# Fitting a minibinder to a streptococcal DUF4178 protein

A surface that mixes oily side chains with charges poses an awkward problem: a binder has to cover the hydrophobic parts without leaving polar groups stranded away from water. This site on a DUF4178 domain-containing protein from Streptococcus is such a surface, with leucines and aromatic rings lying among arginines and acidic residues.

Target sequence: MYKLQSIEEYGTTRVLILENVDTGRQERCFDDSLLLDFNNFEFMKVGNSYQCKILLVGKVDSAGELFTYLGKERVGSKKLLKLAGSDQSLYYLDEGGVWYTLQENQSLMVSYSRKDLIQVEETIHPSLR

The starting minibinder had 69 residues and three helices: QDYSPVIDGLFDAIERLYDALVTGQPLTARARRRSRRSGRARRRERRRTAELLVAAIEELIRVLERAAQ

Predicted complex (target, then binder):
Amino acid sequence: MYKLQSIEEYGTTRVLILENVDTGRQERCFDDSLLLDFNNFEFMKVGNSYQCKILLVGKVDSAGELFTYLGKERVGSKKLLKLAGSDQSLYYLDEGGVWYTLQENQSLMVSYSRKDLIQVEETIHPSLR
Amino acid sequence: QDYSPVIDGLFDAIERLYDALVTGQPLTARARRRSRRSGRARRRERRRTAELLVAAIEELIRVLERAAQ
Repeated sequence: MYKLQSIEEYGTTRVLILENVDTGRQERCFDDSLLLDFNNFEFMKVGNSYQCKILLVGKVDSAGELFTYLGKERVGSKKLLKLAGSDQSLYYLDEGGVWYTLQENQSLMVSYSRKDLIQVEETIHPSLR
Repeated sequence: QDYSPVIDGLFDAIERLYDALVTGQPLTARARRRSRRSGRARRRERRRTAELLVAAIEELIRVLERAAQ
């Protein structure tokens, strides 16, 4: 559950500032859904809370940040790796480039450059449908 | 202000839109379904993809100008 604290708008793309209501962690998520399709995340309002799924745009990398692998989950048309941060915040990662079998609850190092919003409530990002 | 997520994300969107133009395969499943209805529909979806690409490039330029201030 995330509270939308503010929106940094850049036209049809934006960065959403979300607060994880359970951990207090602030997340800066990129959102290009308004550019791509009319069925997008424009319905979100500052001050409201939503169920959100956040993608780490990156890869498994020994120099990265530590996560716990929780298993795979399908989001729209893609099967993603579900990860927990040290504070139990949840994230997703594309499984591309992972050629070996991961064990549930295994440690996983991930280096990422960006966070993308991929689902809000029942609405899935256009690029994943 | 940290512009790197927007700049990085816009490059990714531009790359996807350019790839959709080159391949003739629109980005979303709905756009792909529309494009298969006729040659006219296919040309419309190609034009729409080009318009989105131009919009994304223009937005990237505006973001870069703001970051340079």

Every structure and outcome here reflects how a predictive model saw the interface, and none was measured at the bench. In each round, a script mutated the running best binder, and the variant was compared with that parent.

## Round 1: A13I and L52R

Binder residues A13, in helix 1, and L52, in helix 3, only grazed the target's L35, with A13 also brushing target D32. Changing them to isoleucine and arginine gave a design that scored above the start and became the running best.

Both new side chains packed against target L35 and L36, and R52 also hydrogen-bonded to their backbone. Better coverage of this leucine pair probably helped, though neither mutation was tested alone.

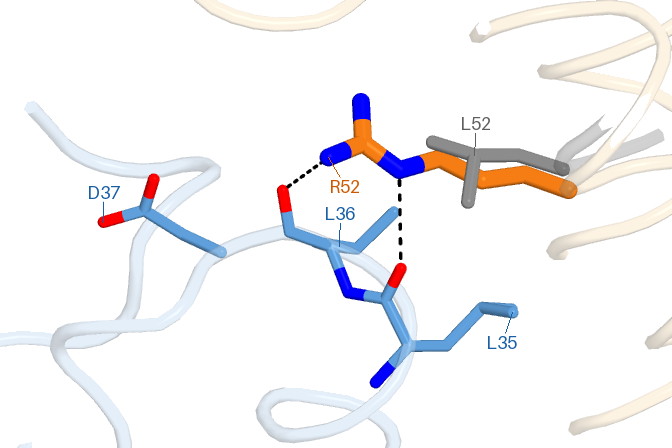
L52R beside target L35, L36 and D37, with the old side chain in gray, the new one in orange and target residues in blue. Only one of the repeated predictions is pictured each time, with dashes for its possible hydrogen bonds; the text follows the consensus of the predictions, so the two can differ.

## Round 2: P5D

The binder's P5, early in helix 1, made only glancing contact with target R28, F30 and R114. With aspartate in its place, the design scored above the running best, and the mutation was kept.

D5 lay against target R28 and formed a salt bridge with it, while binder D8 stopped packing against target R114. The new charge pair is the likeliest source of the gain.

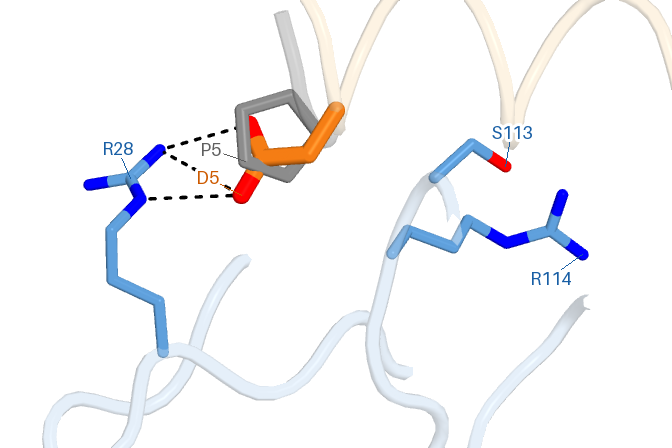
P5D with target R28, S113 and R114.

## Round 3: R30D, E59H and V63K

In binder helix 2, R30 formed a salt bridge with target D37, touched target F38 and sat near the like charge of target R129. In helix 3, E59 lay along the target's Y10 to T13, hydrogen-bonding to the side chains and backbone of T12 and T13, while binder V63 rested on target Y10.

The variant scored far below the running best and was dropped. It could not be placed on the target with confidence. Losing the glutamate's hydrogen bonds is a plausible cause, but any of the three mutations could have contributed.

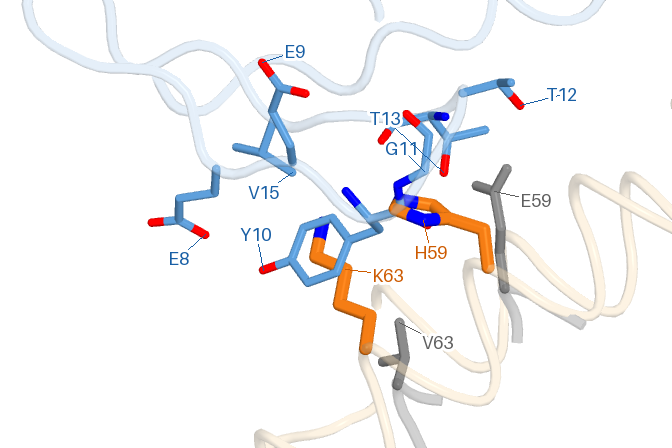
E59H and V63K, laid onto the earlier design's pose, near target Y10, G11, T12 and T13.

## Round 4: D8T, T28K and R30F

D8 in binder helix 1 made a hydrogen bond to target S113 and a salt bridge to target R114. The binder's loop residue T28 leaned on target P126, and its R30 paired with target D37.

Together these mutations scored far below the running best, which stayed in place. No reliable binding arrangement emerged. Removing the charges behind those salt bridges may have mattered, but there were no dependable new contacts to check that against.

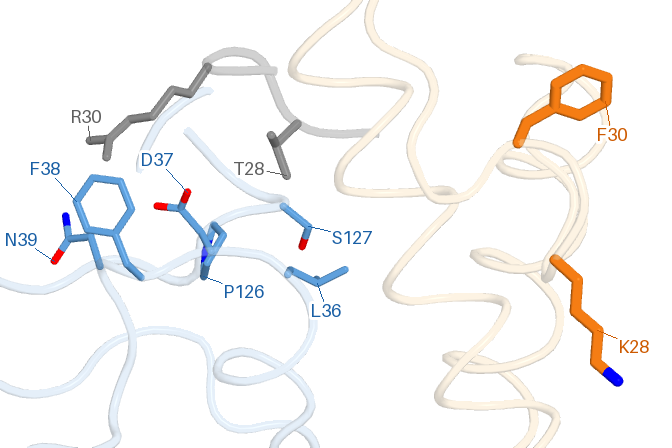
R30F and T28K, laid onto the earlier design's pose, near target D37, F38 and P126.

## Round 5: D8E and A55L

Binder D8, the partner of target S113 and R114, grew by one carbon. A55 in helix 3, which scarcely reached target L35, became leucine. The result scored about level with the running best and was not kept.

The glutamate preserved the aspartate's hydrogen bond and salt bridge, and L55 settled against target L35. Elsewhere, binder R66 gained a hydrogen bond to the backbone of target E9, while binder D12 lost its packing against target R114. These small changes may have cancelled out.

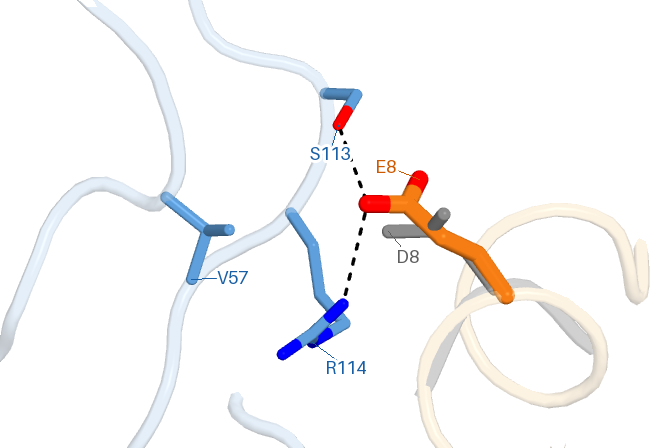
D8E with target V57, S113 and R114.

## Round 6: A29P, S35A and R62L

In binder helix 2, A29 brushed target R129 and S35 had no consistent partner. In helix 3, R62 hydrogen-bonded to the backbone of target Y10. This variant scored above the running best, so all three mutations were carried forward.

P29 packed against target R129, and the neighbouring binder R30 gained a backbone-to-backbone hydrogen bond with that residue. L62 rested against target Y10, while A35 still had no lasting contact. Proline may have steadied the local backbone, and leucine suits an aromatic neighbour, but the credit cannot be divided.

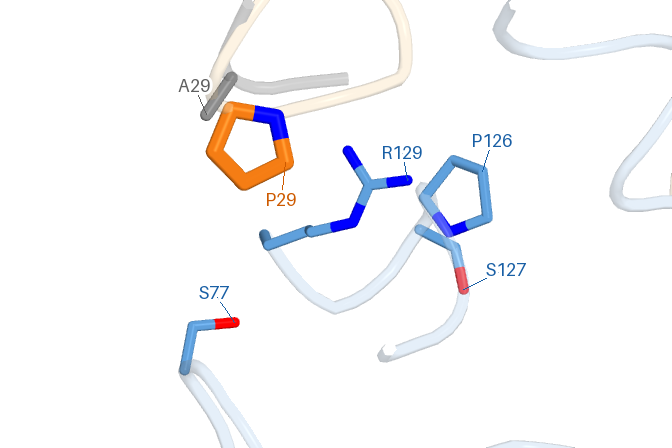
A29P with target S77, P126, S127 and R129.

## Round 7: V6E, R30E and E59D

V6 in binder helix 1 touched target Y10 and V15. Binder R30 linked target D37 and R129, and binder E59 held target T12 and T13. The triple mutant scored roughly even with the running best and was set aside.

E6 spread across more of the target, reaching F30 and hydrogen-bonding to T13. Binder E30 formed a salt bridge with target R129 but now faced the like charge of target D37. D59 kept hydrogen bonds to both threonines. With opposite charges on either side, position 30 seems to have exchanged one compromise for another.

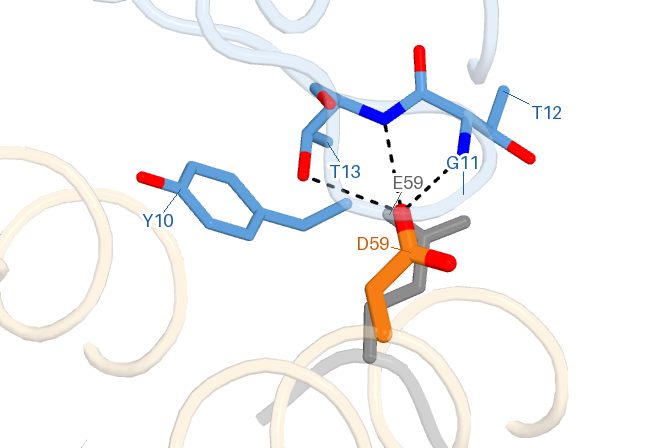
E59D with target Y10, G11, T12 and T13.

## Round 8: R66K

Near the end of binder helix 3, R66 lay against target Y10. Lysine here scored about the same as the running best, and arginine stayed.

K66 packed against the same ring. Both side chains have a long hydrocarbon stem and a positive tip, which apparently served equally well.

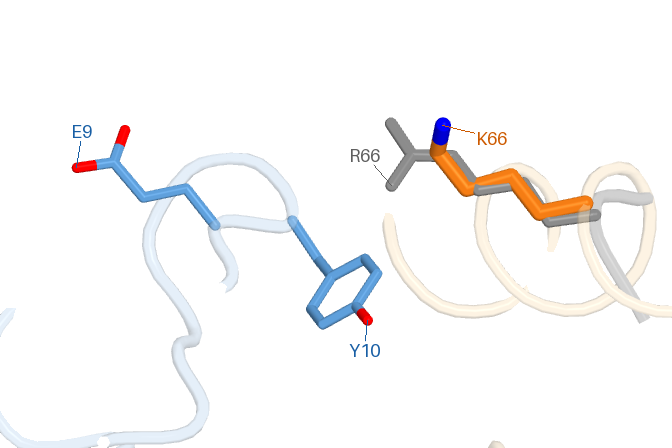
R66K with target E9 and Y10.

## Round 9: L17V and V63W

L17 in binder helix 1 lightly touched target L35, and V63 in helix 3 sat against target Y10. Shrinking the first and enlarging the second produced a design that scored far below the running best and was discarded.

Its position on the target was uncertain. Tryptophan may have been too bulky beside the tyrosine, although valine's poorer fit to a helix at position 17 could also have played a part.

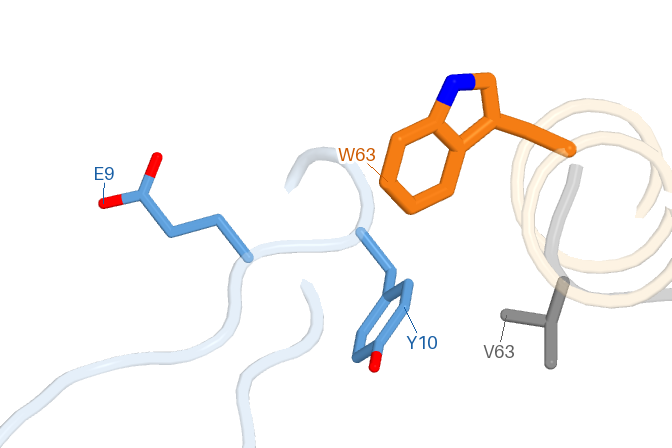
V63W, laid onto the earlier design's pose, near target E9 and Y10.

## Round 10: Q1L

The binder's first residue, Q1, sat in a loop and hydrogen-bonded to target E8. Leucine scored far below the running best, so glutamine remained.

The prediction gave no trustworthy complex. A leucine side chain cannot make that hydrogen bond, but the bond also vanished in round 7 with no net cost. The contacts alone do not explain so large a drop.

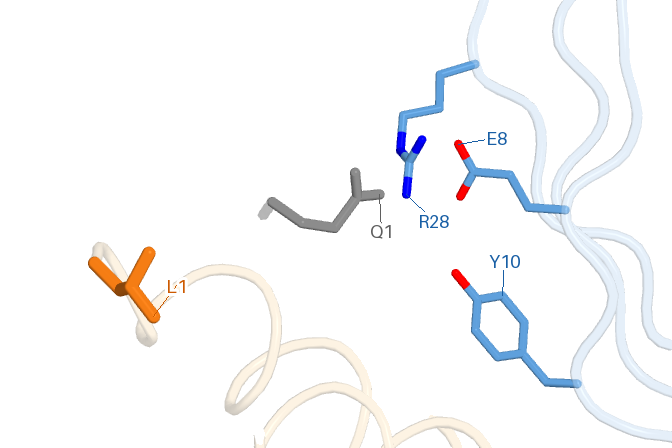
Q1L, laid onto the earlier design's pose, near target E8, Y10 and R28.

## Round 11: D5E

Binder D5, the helix 1 partner of target R28, was lengthened to glutamate. The variant scored on a par with the running best and was not adopted.

E5 kept both the packing and the salt bridge, although contacts elsewhere with target E8, Y10 and V15 were lost. Taken with round 2, this suggests that charge mattered more than length here.

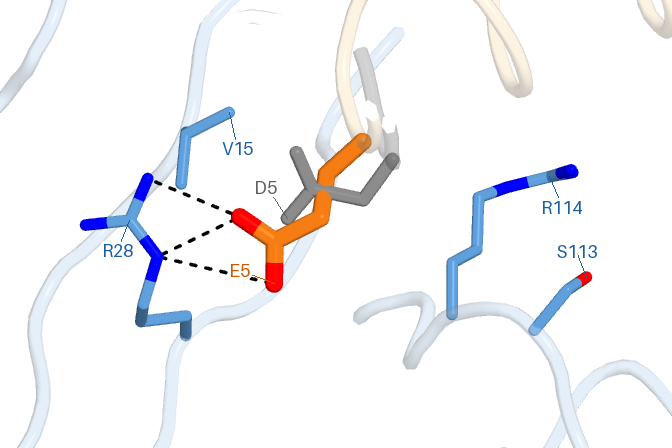
D5E with target V15, R28, S113 and R114.

## Round 12: G9S

G9 in binder helix 1 just skimmed target F30 and R114. With serine there, the design scored far below the running best and was rejected.

S9 packed against both residues, but the binder lost the hydrogen bonds from Q1 to target E8 and from D8 to target S113, along with V6's contact with target V15. Glycine may let the helix lie so close that even a small side chain disturbs its seating.

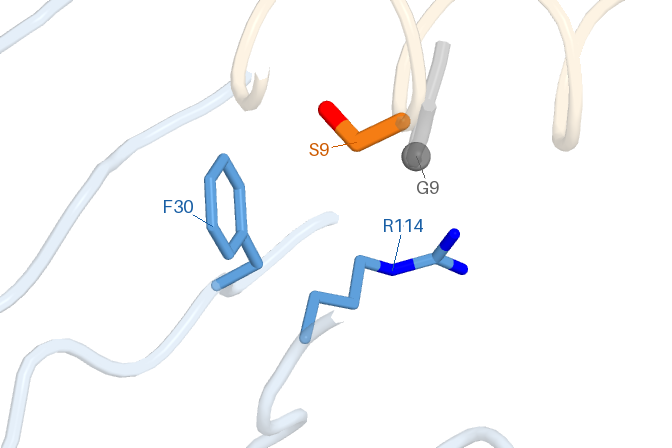
G9S with target F30 and R114.

## Round 13: D8L, R52I and A55K

Binder D8 engaged target S113 and R114. In helix 3, R52 gripped target L35 and L36, and A55 grazed the first of those leucines. Replacing all three left the design scoring about level with the running best, which was retained.

L8 hardly reached the aspartate's partners. I52 and K55 both packed against target L35, without the arginine's hydrogen bonds, and binder R66 gained a hydrogen bond to the backbone of target E9. Either the lost polar contacts were dispensable or the new contacts made up for them.

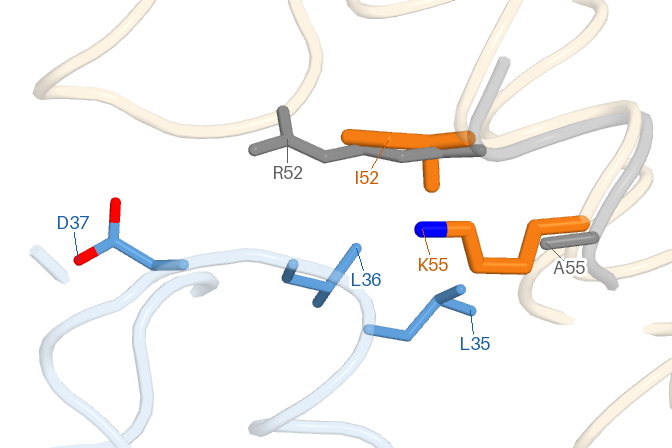
R52I and A55K with target L35, L36 and D37.

## Round 14: D8H, G9F and D12Y

These helix 1 residues clustered around target R114. Binder D8 and D12 formed salt bridges with it, while G9 skimmed both it and target F30. The variant scored far below the running best and went no further.

The binder shifted on the target, and none of the new rings found a stable contact. More distant interactions disappeared too, including binder R30's salt bridge with target D37. Lost charge pairing and crowding at position 9 are both plausible causes.

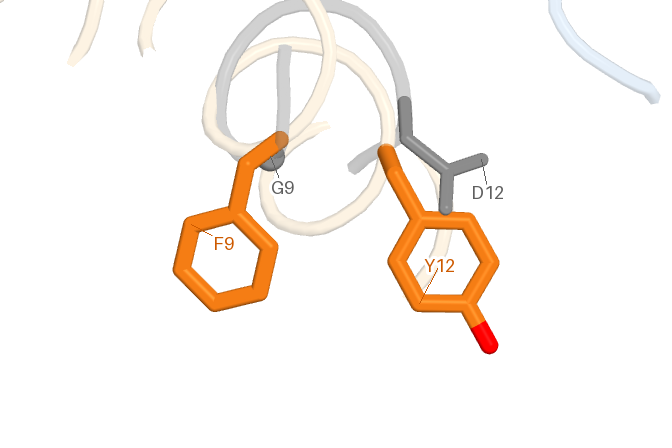
G9F and D12Y, with the old binder laid onto the new pose and no target residue near enough to draw.

## Round 15: V6M

Binder V6, which rested on target Y10 and V15, became methionine. This scored much like the running best, so valine stayed.

M6 additionally reached target T13, R14 and F30. However, binder L62 lost its contact with target Y10, and binder D12 came near the like charge of target D116. Those costs may have offset the broader packing.

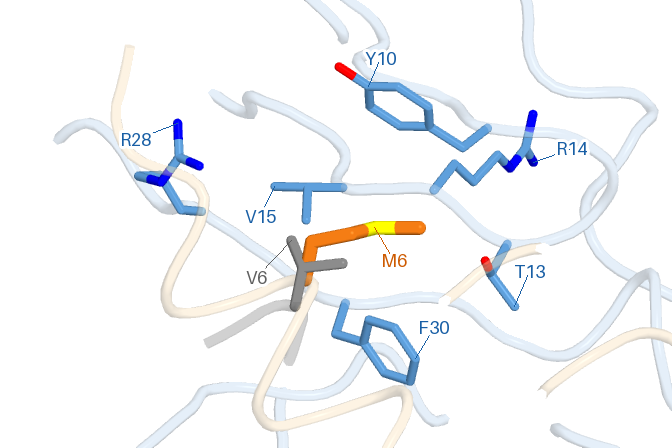
V6M with target Y10, T13, R14, V15 and F30.

## Round 16: R16Q

R16 in binder helix 1 had paired with target D32 in the starting design, but had no persistent contact in the running best. Glutamine scored essentially level and was not carried forward.

Q16 found no steady partner either, suggesting that this position contributed little to the interface by then.

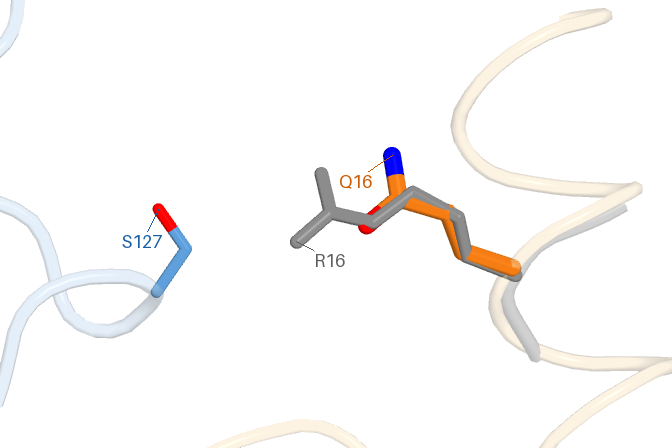
R16Q with target S127.

## Round 17: L27P and E59D

The binder's loop residue L27 touched target L36, and its E59 hydrogen-bonded to target T12 and T13. The pair of mutations scored neither clearly above nor below the running best, and both were left behind.

P27 still met target L36, and D59 bonded to the backbone and side chains of both threonines. As in round 7, the shorter acid appeared able to do the same job.

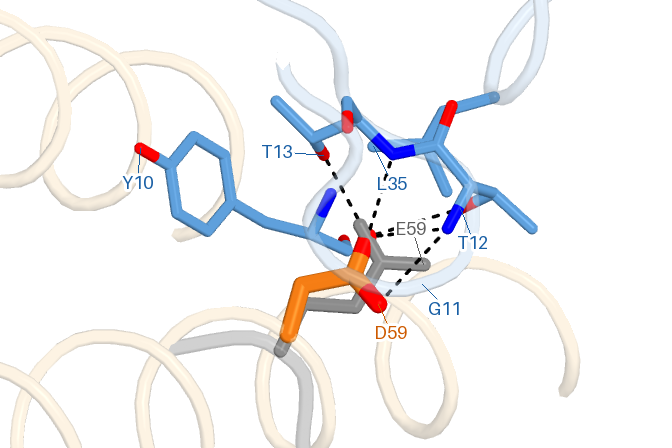
E59D with target Y10, G11, T12, T13 and L35.

## Round 18: T28S and R52K

Binder T28 leaned on target P126, while binder R52 packed against target L35 and L36 and bonded to their backbone. The variant scored below the running best and was not kept.

S28 only brushed the target, K52 held target L36 but not L35, and binder R30 lost its salt bridge with target D37. Thinner contact probably explains the decline. Since position 52 lost its arginine at no net cost in round 13, R52K cannot simply be assigned the blame.

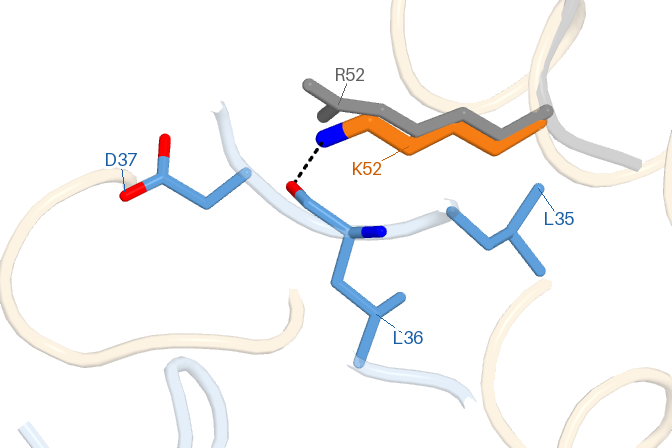
R52K with target L35, L36 and D37.

## What this target wants from a binder

The best design was the one from round 6, carrying P5D, A13I, A29P, S35A, L52R and R62L. It scored far above the start, and its interface was predicted with confidence.

Final sequence: QDYSDVIDGLFDIIERLYDALVTGQPLTPRARRRARRSGRARRRERRRTAERLVAAIEELILVLERAAQ

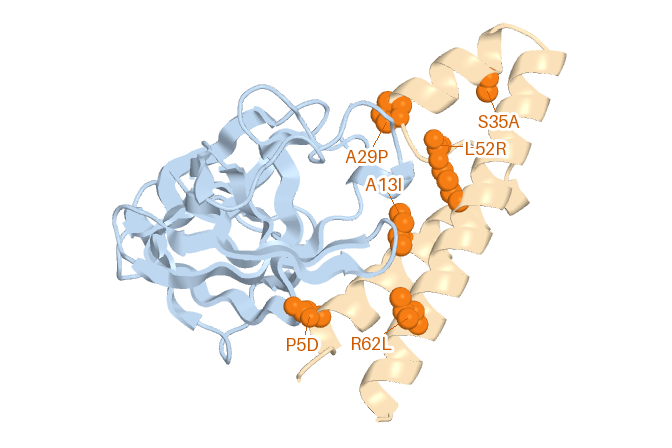
The final complex, with the target in pale blue, the binder in pale orange and side chains that differ from the start as orange spheres.

The predictions favored acids facing the target's arginines: aspartate or glutamate at binder position 5 for R28, and aspartates at 8 and 12 for R114, although the one at 8 was replaceable in one combination. Either acid also served at binder position 59, accepting hydrogen bonds from target T12 and T13.

For the hydrophobic patches, they favored binder I13 and R52 together over target L35 and L36. Target Y10 was surrounded by binder Y3, V6, L62, V63 and a long basic side chain at 66. Binder T28 and P29 met the target's loop at P126 and R129. Extra packing from positions 6 or 55 brought no clear gain.

The predictions argued most directly for keeping the binder's G9 and Q1, where serine and leucine, respectively, each caused a large drop. They also cautioned against rings clustered at 8, 9 and 12, and against lysine or tryptophan at 63, though those were only tried alongside other mutations.